# Nanobody variants against an antibiotic biosynthesis monooxygenase

The target is an antibiotic biosynthesis monooxygenase from Pseudomonadota. The site is made of helices, strands and a short loop, with aromatic and aliphatic side chains lying among polar and charged ones. Every structure and outcome described here is a computed prediction, and none comes from an experiment.

Target sequence: MSQPTTRRSIYRIDRFNVPAKALAAFMERLHLTQRLLDKLPGCRQNLVLTQPDLAGEYNVMTVVEWSHESHFAAAKAVMQARYAQERFDPAAFMQQLGVQADLGTYRHV

Starting nanobody (VHH): DVQLVESGGGLVQAGGSLRLSCAASGFTFSDYNMYWGRQAPGKGREWVSGIFAIGGNTAYASSVKGRFTISRDNAKNTLYLQMNNLKPEDTALYYCARADFDFFGILKYWGQGTQVTVSS

Here is the predicted structure of the unmutated complex.
């Protein structure tokens, strides 16, 4: 079959422009976040990728597949609650490191 | 159709106070962490303060801690910033923001901003 009749996967594909001086700190938090996502219901794929070409603007990419948008919504709520408990402010973190991001949500065609 | 509309800016003397408001629509306001940022002339955007949806915890940039207070009224879909003991360096365009898909708190939605000018 060219298309699953019941498949409703959501793909979150995020690209990051991480300054060299911030790379270690950003990657540490990124790996922590991605490991937590791996444990959540509906997480099917979880890729952390790099682009070694120094001329490119985006040097880090993540690809996370969720089996259904309800799982994606639940994951967002879980991470928001965890950040509140840790008193971790992700917006302040990103701004302090000078990381820029291009966030995208995709579906099967 | 996320909309954020800031108000309450103006001209004020150093040492004075202002209260900013941000009216939110197009999303379930109470589900989202909300933020204030600012941009001074010739500078990049600076995060100022945040308030969490869950538990209502607040956070502040060191430059404003003790002088600014963020709050929210979920019944009115409104975010506030009480600014006290204002200084000339607080002069900036102030905007409210909501993060999108927030594993990393990327500020994707923001308003046009409200100008705050603090004279010496």
């Amino acid at each position: 079959m060219s298309q699953p009749t019941t498949r409703r996967s959501i793909y979150r594909i995020d690209r990051f422009n991480v300054p060299a001086k911030a790379l270690a700190a950003f990657m540490e938090r990124l790996h922590l976040t991605q490991r937590l996502l791996d444990k959540l219901p509906g997480c099917r794929q979880n890729l952390v990728l790099t682009q070694p070409d120094l001329a490119g603007e985006y040097n880090v990419m993540t690809v996370v597949e969720w089996s259904h948008e309800s799982h994606f919504a639940a994951a967002k709520a879980v991470m928001q609650a965890r950040y509140a408990q840790e008193r971790f402010d992700p917006a302040a973190f990103m701004q302090q490191l000078g990381v820029q991001a291009d966030l995208g949500t995709y579906r099967h065609v | 159709d996320v909309q954020l509309v800031e108000s309450g800016g103006g001209l004020v003397q150093a040492g004075g106070s202002l209260r900013l408001s941000c009216a939110a629509s197009g999303f379930t306001f109470s589900d989202y962490n909300m933020y204030w940022g600012r941009q001074a002339p010739g500078k990049g955007r600076e995060w100022v303060s945040g308030i969490f949806a869950i538990g209502g915890n607040t956070a502040y940039a060191s430059s404003v801690k003790g002088r600014f207070t963020i709050s929210r009224d979920n019944a009115k879909n409104t975010l506030y910033l009480q600014m006290n003991n204002l200084k000339p360096e607080d002069t900036a365009l102030y905007y409210c923001a909501r993060a999108d898909f927030d594993f990393f708190g990327i500020l994707k939605y923001w308003g046009q901003g409200t100008q705050v000018t603090v004279s010496s």

Numbering is sequential along each chain and follows no antibody scheme.

In the starting model, the binder's CDR3 placed F103 against target L37, W66, F72, A75, K76 and M79, and F104 against target F16, F26, R29, L30, T33 and M94. Binder Y35 in CDR1 touched target A91, while binder F52 in CDR2 lay on target A84 and F88. Each variant was built on the best design so far and compared with it.

## Y32E

The calculation was indifferent to Y32E in CDR1. The tyrosine had no stable contact with the target, whereas the glutamate formed a salt bridge with target K76. An exposed charge pair often gains little over the same charges in water, which may be why this one brought no advantage. Y32 was retained.

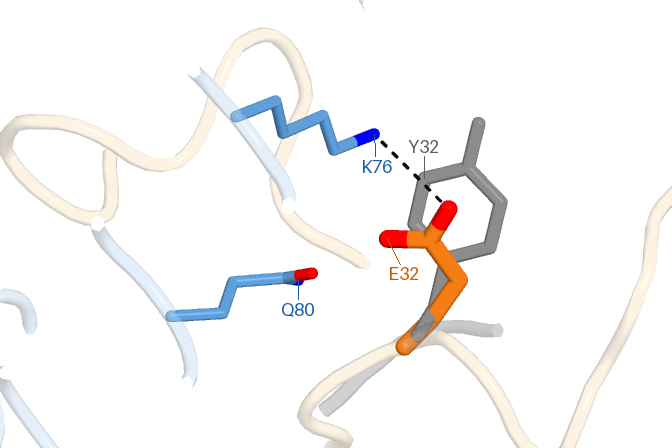
Y32E with the old side chain in gray, the new one in orange, and target K76 and Q80 in blue. The close-ups each come from a single predicted structure, whose polar contacts are dashed; the text counts only contacts that most of the models share.

## F101L/F103G

The paired CDR3 change F101L/F103G was disfavored. Binder F101 had only grazed target K76, but F103 had filled the largely hydrophobic pocket around target W66, F72 and M79. The variant could not be placed reliably on the target. Emptying that pocket is the likelier cause, although the two changes were not separated.

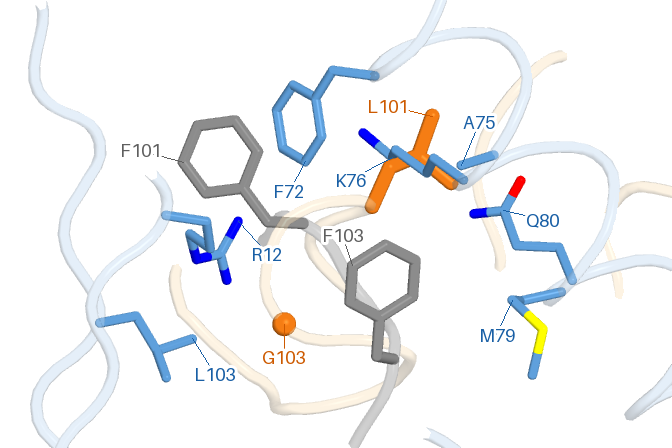
F101L/F103G laid onto the earlier design's pose, with target F72, A75, K76, M79 and Q80.

## D100Q

D100Q in CDR3 was favored by the calculation and was carried forward. The aspartate had made marginal contact with target R12 and L103, and the glutamine only brushed target L103. The change removed a negative charge at the edge of the interface, but the contacts do not explain the gain.

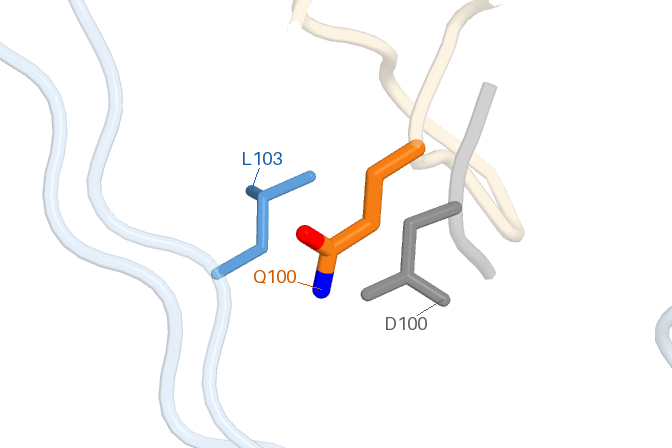
D100Q beside target L103.

## Y35N

The calculation disfavored Y35N in CDR1. In the best design so far, the tyrosine hydrogen-bonded to target D89 and rested against D89 and A91. With asparagine, no dependable binding mode emerged. Asparagine can donate a hydrogen bond too, but it is probably too short to reach the same partner, and it lacks the ring's packing surface.

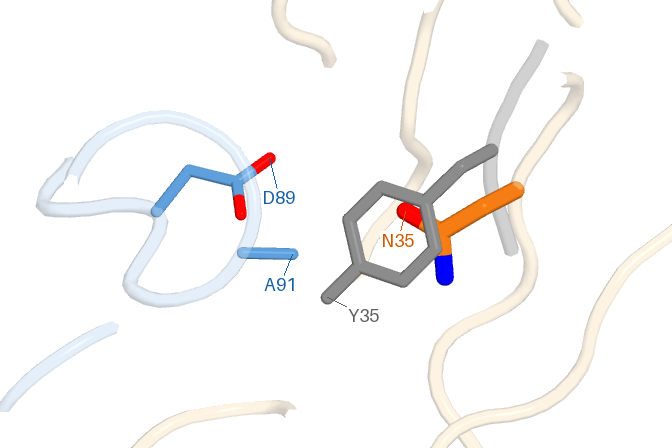
Y35N with target D89 and A91.

## F103Q

F103Q was strongly disfavored. The binder's phenylalanine had sat among target L37, W66, F72, A75, K76 and M79, with a backbone hydrogen bond to target Y83, and the glutamine variant had no convincing placement. A polar amide is costly to bury among such side chains. This single change suggests that the pocket needs a large nonpolar occupant.

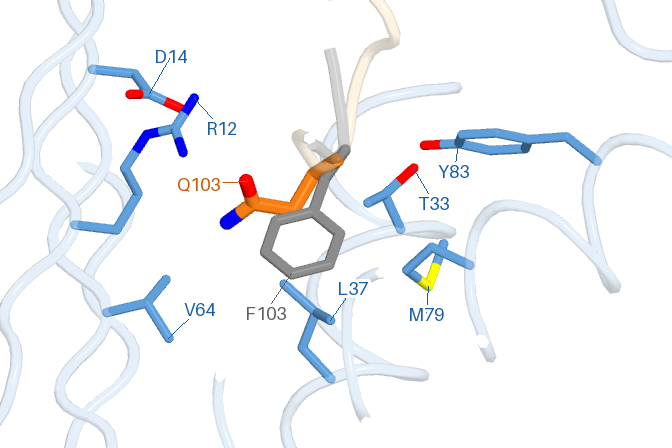
F103Q with target residues including T33, L37, V64, M79 and Y83.

## Y35F

The calculation strongly disfavored Y35F. Phenylalanine kept the ring that had lain against target D89 and A91 but lacked the hydroxyl that bonded to D89, and the modelled complex became uncertain. Together with Y35N, this suggests that the position needs a hydrogen-bond donor held at tyrosine's reach. A bare ring beside the carboxylate fared even worse than a short amide.

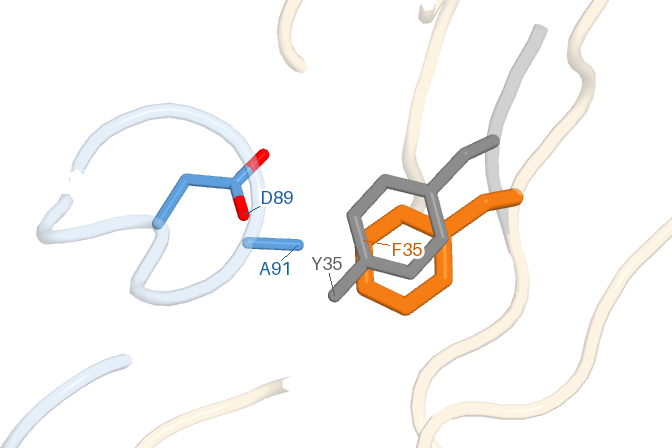
Y35F next to target D89 and A91.

## I106W

I106W in CDR3 was disfavored. The isoleucine had made a simple aliphatic contact with target L103 on a strand, and the tryptophan variant found no well-defined position. Both side chains are hydrophobic, so the size and flat shape of the indole are the probable difficulty.

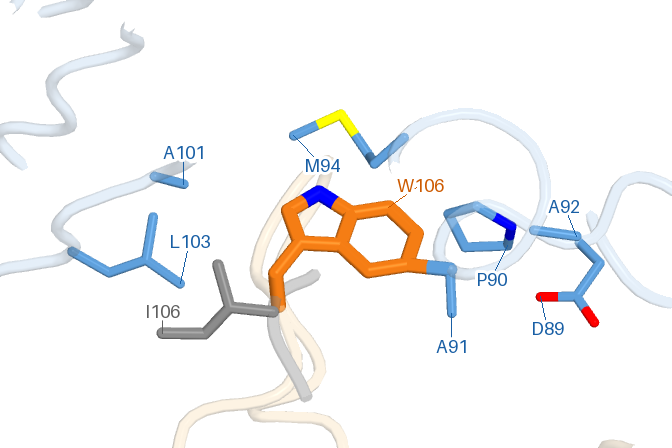
I106W among target P90, A91, M94, A101 and L103.

## N57H/G105F

Combining a CDR2 and a CDR3 change, N57H/G105F was disfavored by the calculation. Binder N57 had hydrogen-bonded to the backbone of target A84, and binder G105 had skimmed target P90, A91 and M94. The new contacts were too uncertain to read. Histidine may have lost the hydrogen bond, or phenylalanine may have crowded the loop, and this variant cannot distinguish the two.

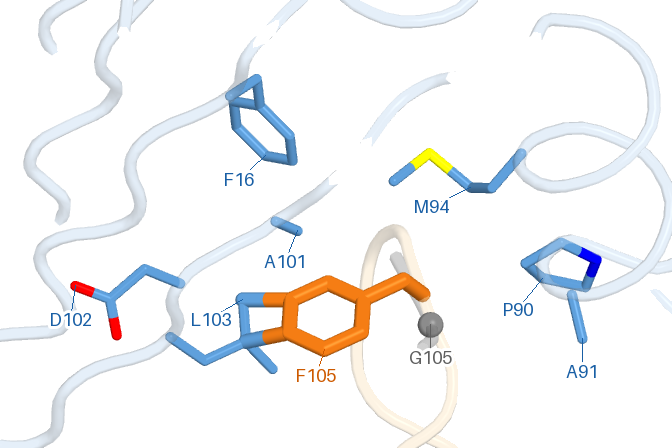
G105F with target F16, P90, A91, M94 and L103.

## F103P/F104D

F103P/F104D was heavily disfavored. It removed both central CDR3 rings, one from the pocket at target W66 and F72, the other from the patch of target F16, F26, L30, T33 and M94. No credible complex remained. Proline restricts the backbone and aspartate brings charge to a nonpolar surface, so either could have done the damage.

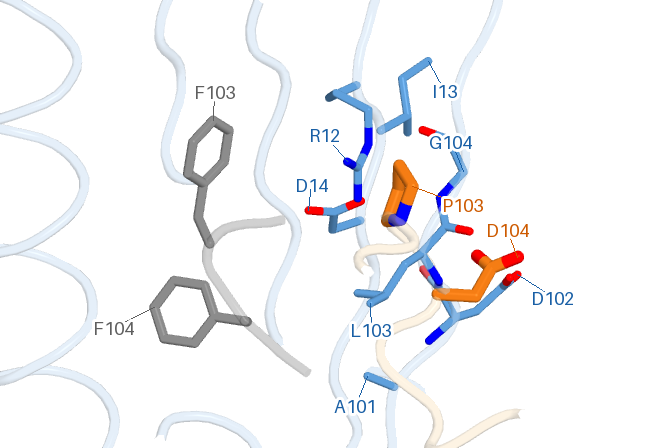
F103P/F104D laid onto the earlier design's pose, with target R12, I13, D14, A101 and L103.

## A99F/I106V

The calculation also strongly disfavored A99F/I106V in CDR3. Binder A99 had lightly touched target A91, and binder I106 had leaned on target L103. The variant's position was unresolved. A ring at 99 may not fit at the base of the loop, and valine at 106 may fall short of its partner, but neither change was tried alone.

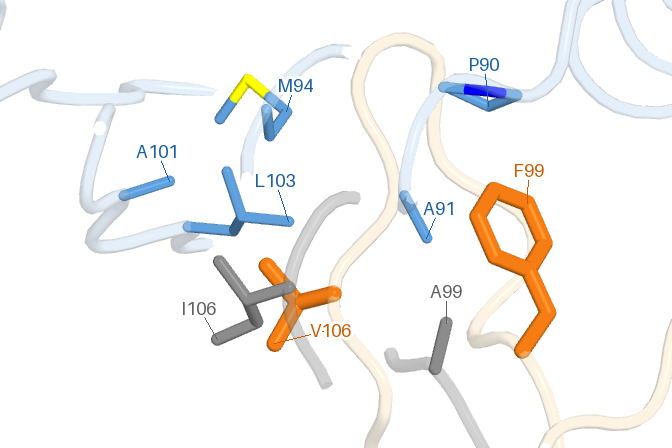
A99F/I106V with target P90, A91, M94, A101 and L103.

## F104G

On its own, F104G was strongly disfavored. The ring had covered target F16, F26, L30, T33 and M94, and without it the nanobody had no reliable placement. Glycine offers no side chain and also loosens the backbone. Binder F103 was still present, so it apparently could not anchor the loop without its neighbor.

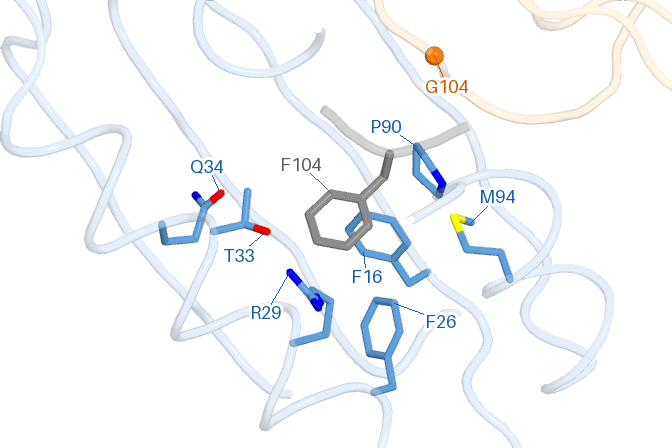
F104G laid onto the earlier design's pose, with target F16, F26, T33 and M94.

## G50K

G50K in CDR2 was disfavored by the calculation. The glycine had no persistent target contact, and the lysine variant gave no trustworthy arrangement, so contacts offer no explanation. One possibility is that a long, charged side chain disturbed the nearby binder residues that face the target.

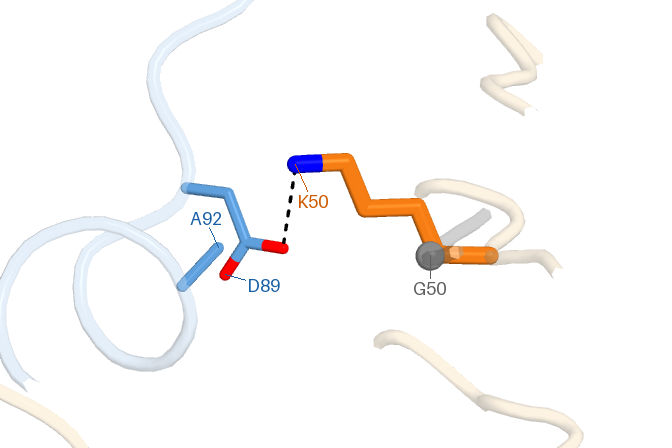
G50K near target D89 and A92.

## F52M

The calculation favored F52M in CDR2, and it joined D100Q in the best design so far. Phenylalanine had spread over target Y83, A84, R87, F88 and D89, while methionine kept only the loop residues R87, F88 and D89. Elsewhere, binder N57 gained packing against target R87, and binder I54 lost its contact with target Q80.

A flexible, unbranched side chain may follow this target loop more comfortably than a rigid ring. Touching more of the target was no guarantee of a better prediction.

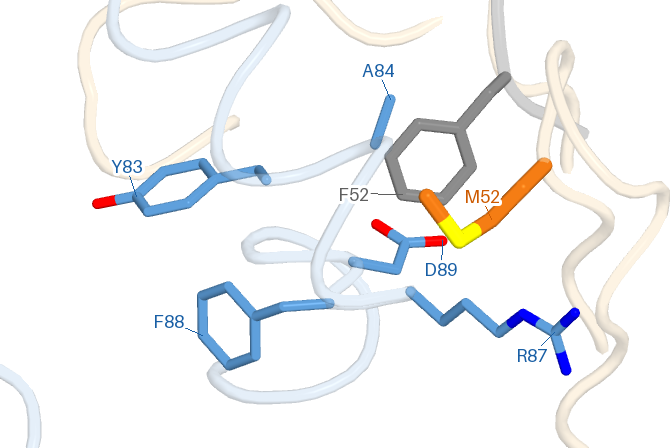
F52M with target Y83, A84, R87, F88 and D89.

## F104S

F104S was disfavored by a wide margin. The phenylalanine had lain against target F16, F26, R29, L30, T33 and M94, and the serine variant could not be positioned with confidence. Serine lacks glycine's unusual backbone freedom yet fared similarly, which points to the lost hydrophobic bulk as their shared problem.

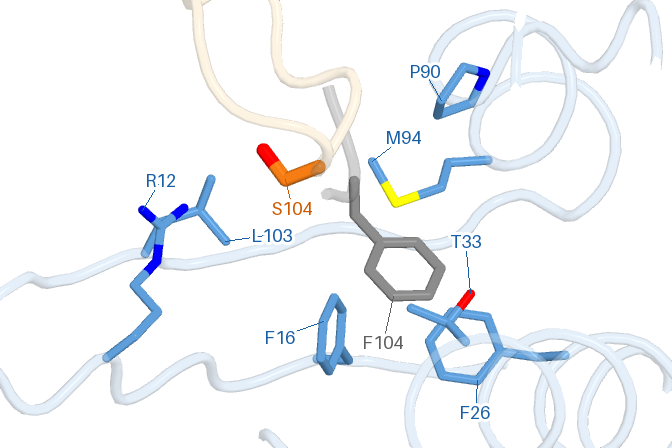
F104S with target residues including F16, F26, T33 and M94.

## G105I

The calculation strongly disfavored G105I in CDR3. Glycine had passed lightly over target P90, A91 and M94, whereas isoleucine pressed on P90. A branched side chain may hold the loop away from the surface, or prevent a backbone shape that glycine allows. Either reading also fits the earlier variant containing G105F.

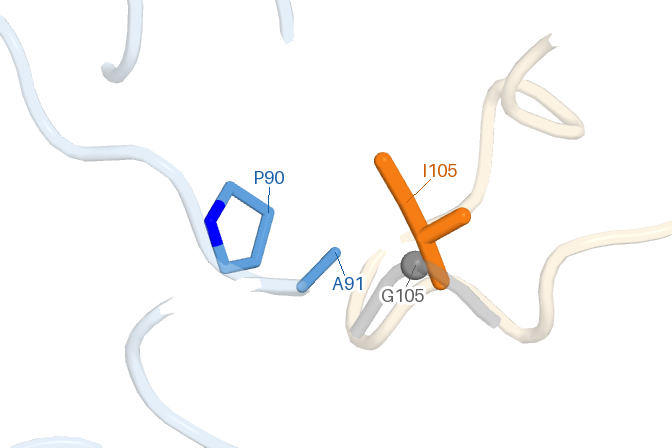
G105I beside target P90 and A91.

## F101P

F101P in CDR3 was strongly favored and was kept alongside F52M and D100Q. By this stage the phenylalanine lay against target K76, M79 and Q80. Proline touched only Q80, but the adjacent binder D102 gained a backbone hydrogen bond to that same target residue.

Proline limits backbone rotation, so it may have held CDR3 in a shape suited to placing the two rings that follow. That could outweigh the packing given up.

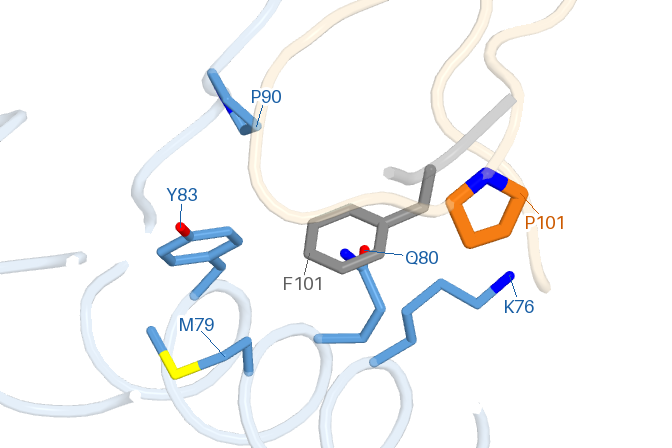
F101P with target K76, M79, Q80, Y83 and P90.

## Q100D/F104Y

The calculation favored Q100D/F104Y, and both changes were carried forward, returning position 100 to its starting aspartate. Neither residue at 100 had a lasting target contact. Binder Y104 preserved the ring's packing against target F16, L30, T33, M94 and L103 and added a hydrogen bond to target Q34.

That bond is a plausible source of the gain, since tyrosine can cover a nonpolar patch while reaching a polar group at its rim. The changes came together, however, so the credit cannot be assigned.

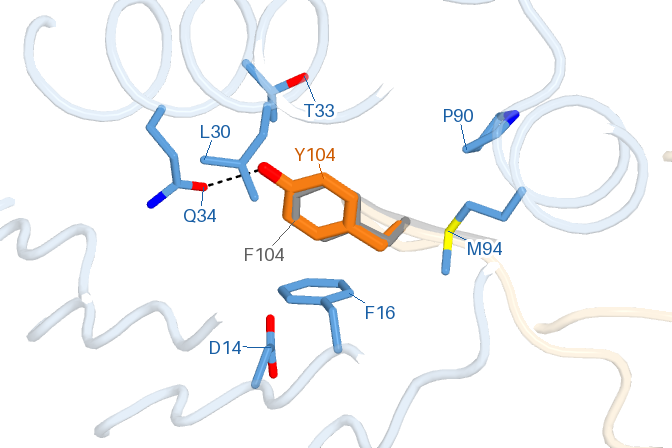
F104Y with target F16, L30, T33, Q34 and M94.

## Y104D

Y104D was strongly disfavored, so the tyrosine stayed. Aspartate gave up the hydrophobic patch and the bond to target Q34, touching target P90 instead.

The rest of CDR3 changed partners too. Binder P101 and D102 lost their contacts with target Q80, D102 traded its salt bridge with target R12 for one with K76, and binder F103 picked up target R12 and L103. A short, charged side chain probably could not occupy the patch, leaving the loop to settle in a poorer arrangement.

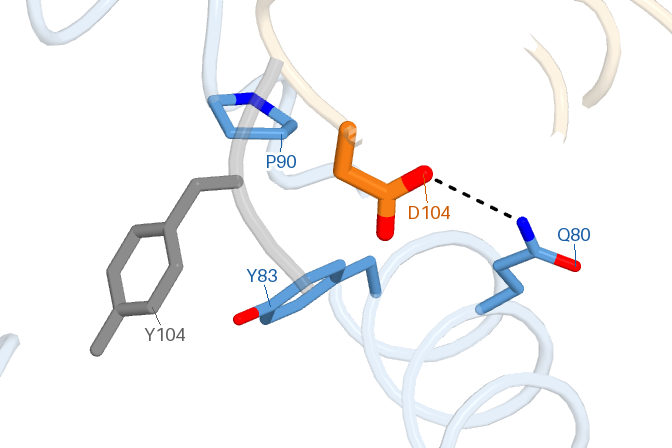
Y104D with the old binder laid onto the new pose, showing target Q80, Y83 and P90.

## The overall best design: F52M/F101P/F104Y

The best design differed from the start by F52M/F101P/F104Y. The calculation strongly favored it over the starting nanobody, and its interface was predicted with confidence.

Final sequence: DVQLVESGGGLVQAGGSLRLSCAASGFTFSDYNMYWGRQAPGKGREWVSGIMAIGGNTAYASSVKGRFTISRDNAKNTLYLQMNNLKPEDTALYYCARADPDFYGILKYWGQGTQVTVSS

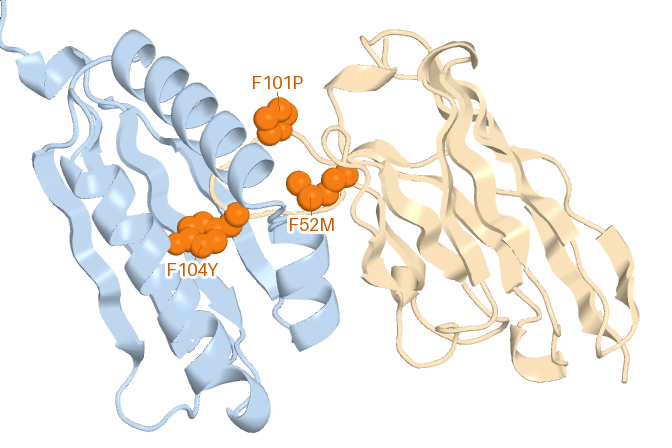
The final complex, with the target in pale blue, the binder in pale orange, and the side chains of F52M/F101P/F104Y as orange spheres.

## What this target wants from a binder

The predictions favor adjacent aromatic residues in CDR3 as the core of the interface. Binder F103 fills the pocket around target W66, F72 and M79. Position 104 covers target F16, L30, T33 and M94, and a tyrosine there can also reach target Q34. Around these rings, the preferred binder residues are proline at 101, glycine at 105 and a medium-sized aliphatic side chain, isoleucine, at 106.

Outside CDR3, the predictions favor tyrosine at binder position 35, with its hydroxyl on target D89, and a flexible methionine at 52 along target R87, F88 and D89. In the final model, further support comes from binder N33 bonding to target D89, binder D102 pairing with target R12, and framework W47 resting on target A92, Q95 and Q96.

The calculations argue against replacing the ring at binder 103 or 104 with a small or polar nonaromatic residue, removing or shortening the donor at 35, and adding bulk at 50, 105, 106 or possibly 99. An extra salt bridge at the periphery made no appreciable difference. The favored designs kept both CDR3 rings seated and the hydrogen-bonding tyrosine at 35 in place.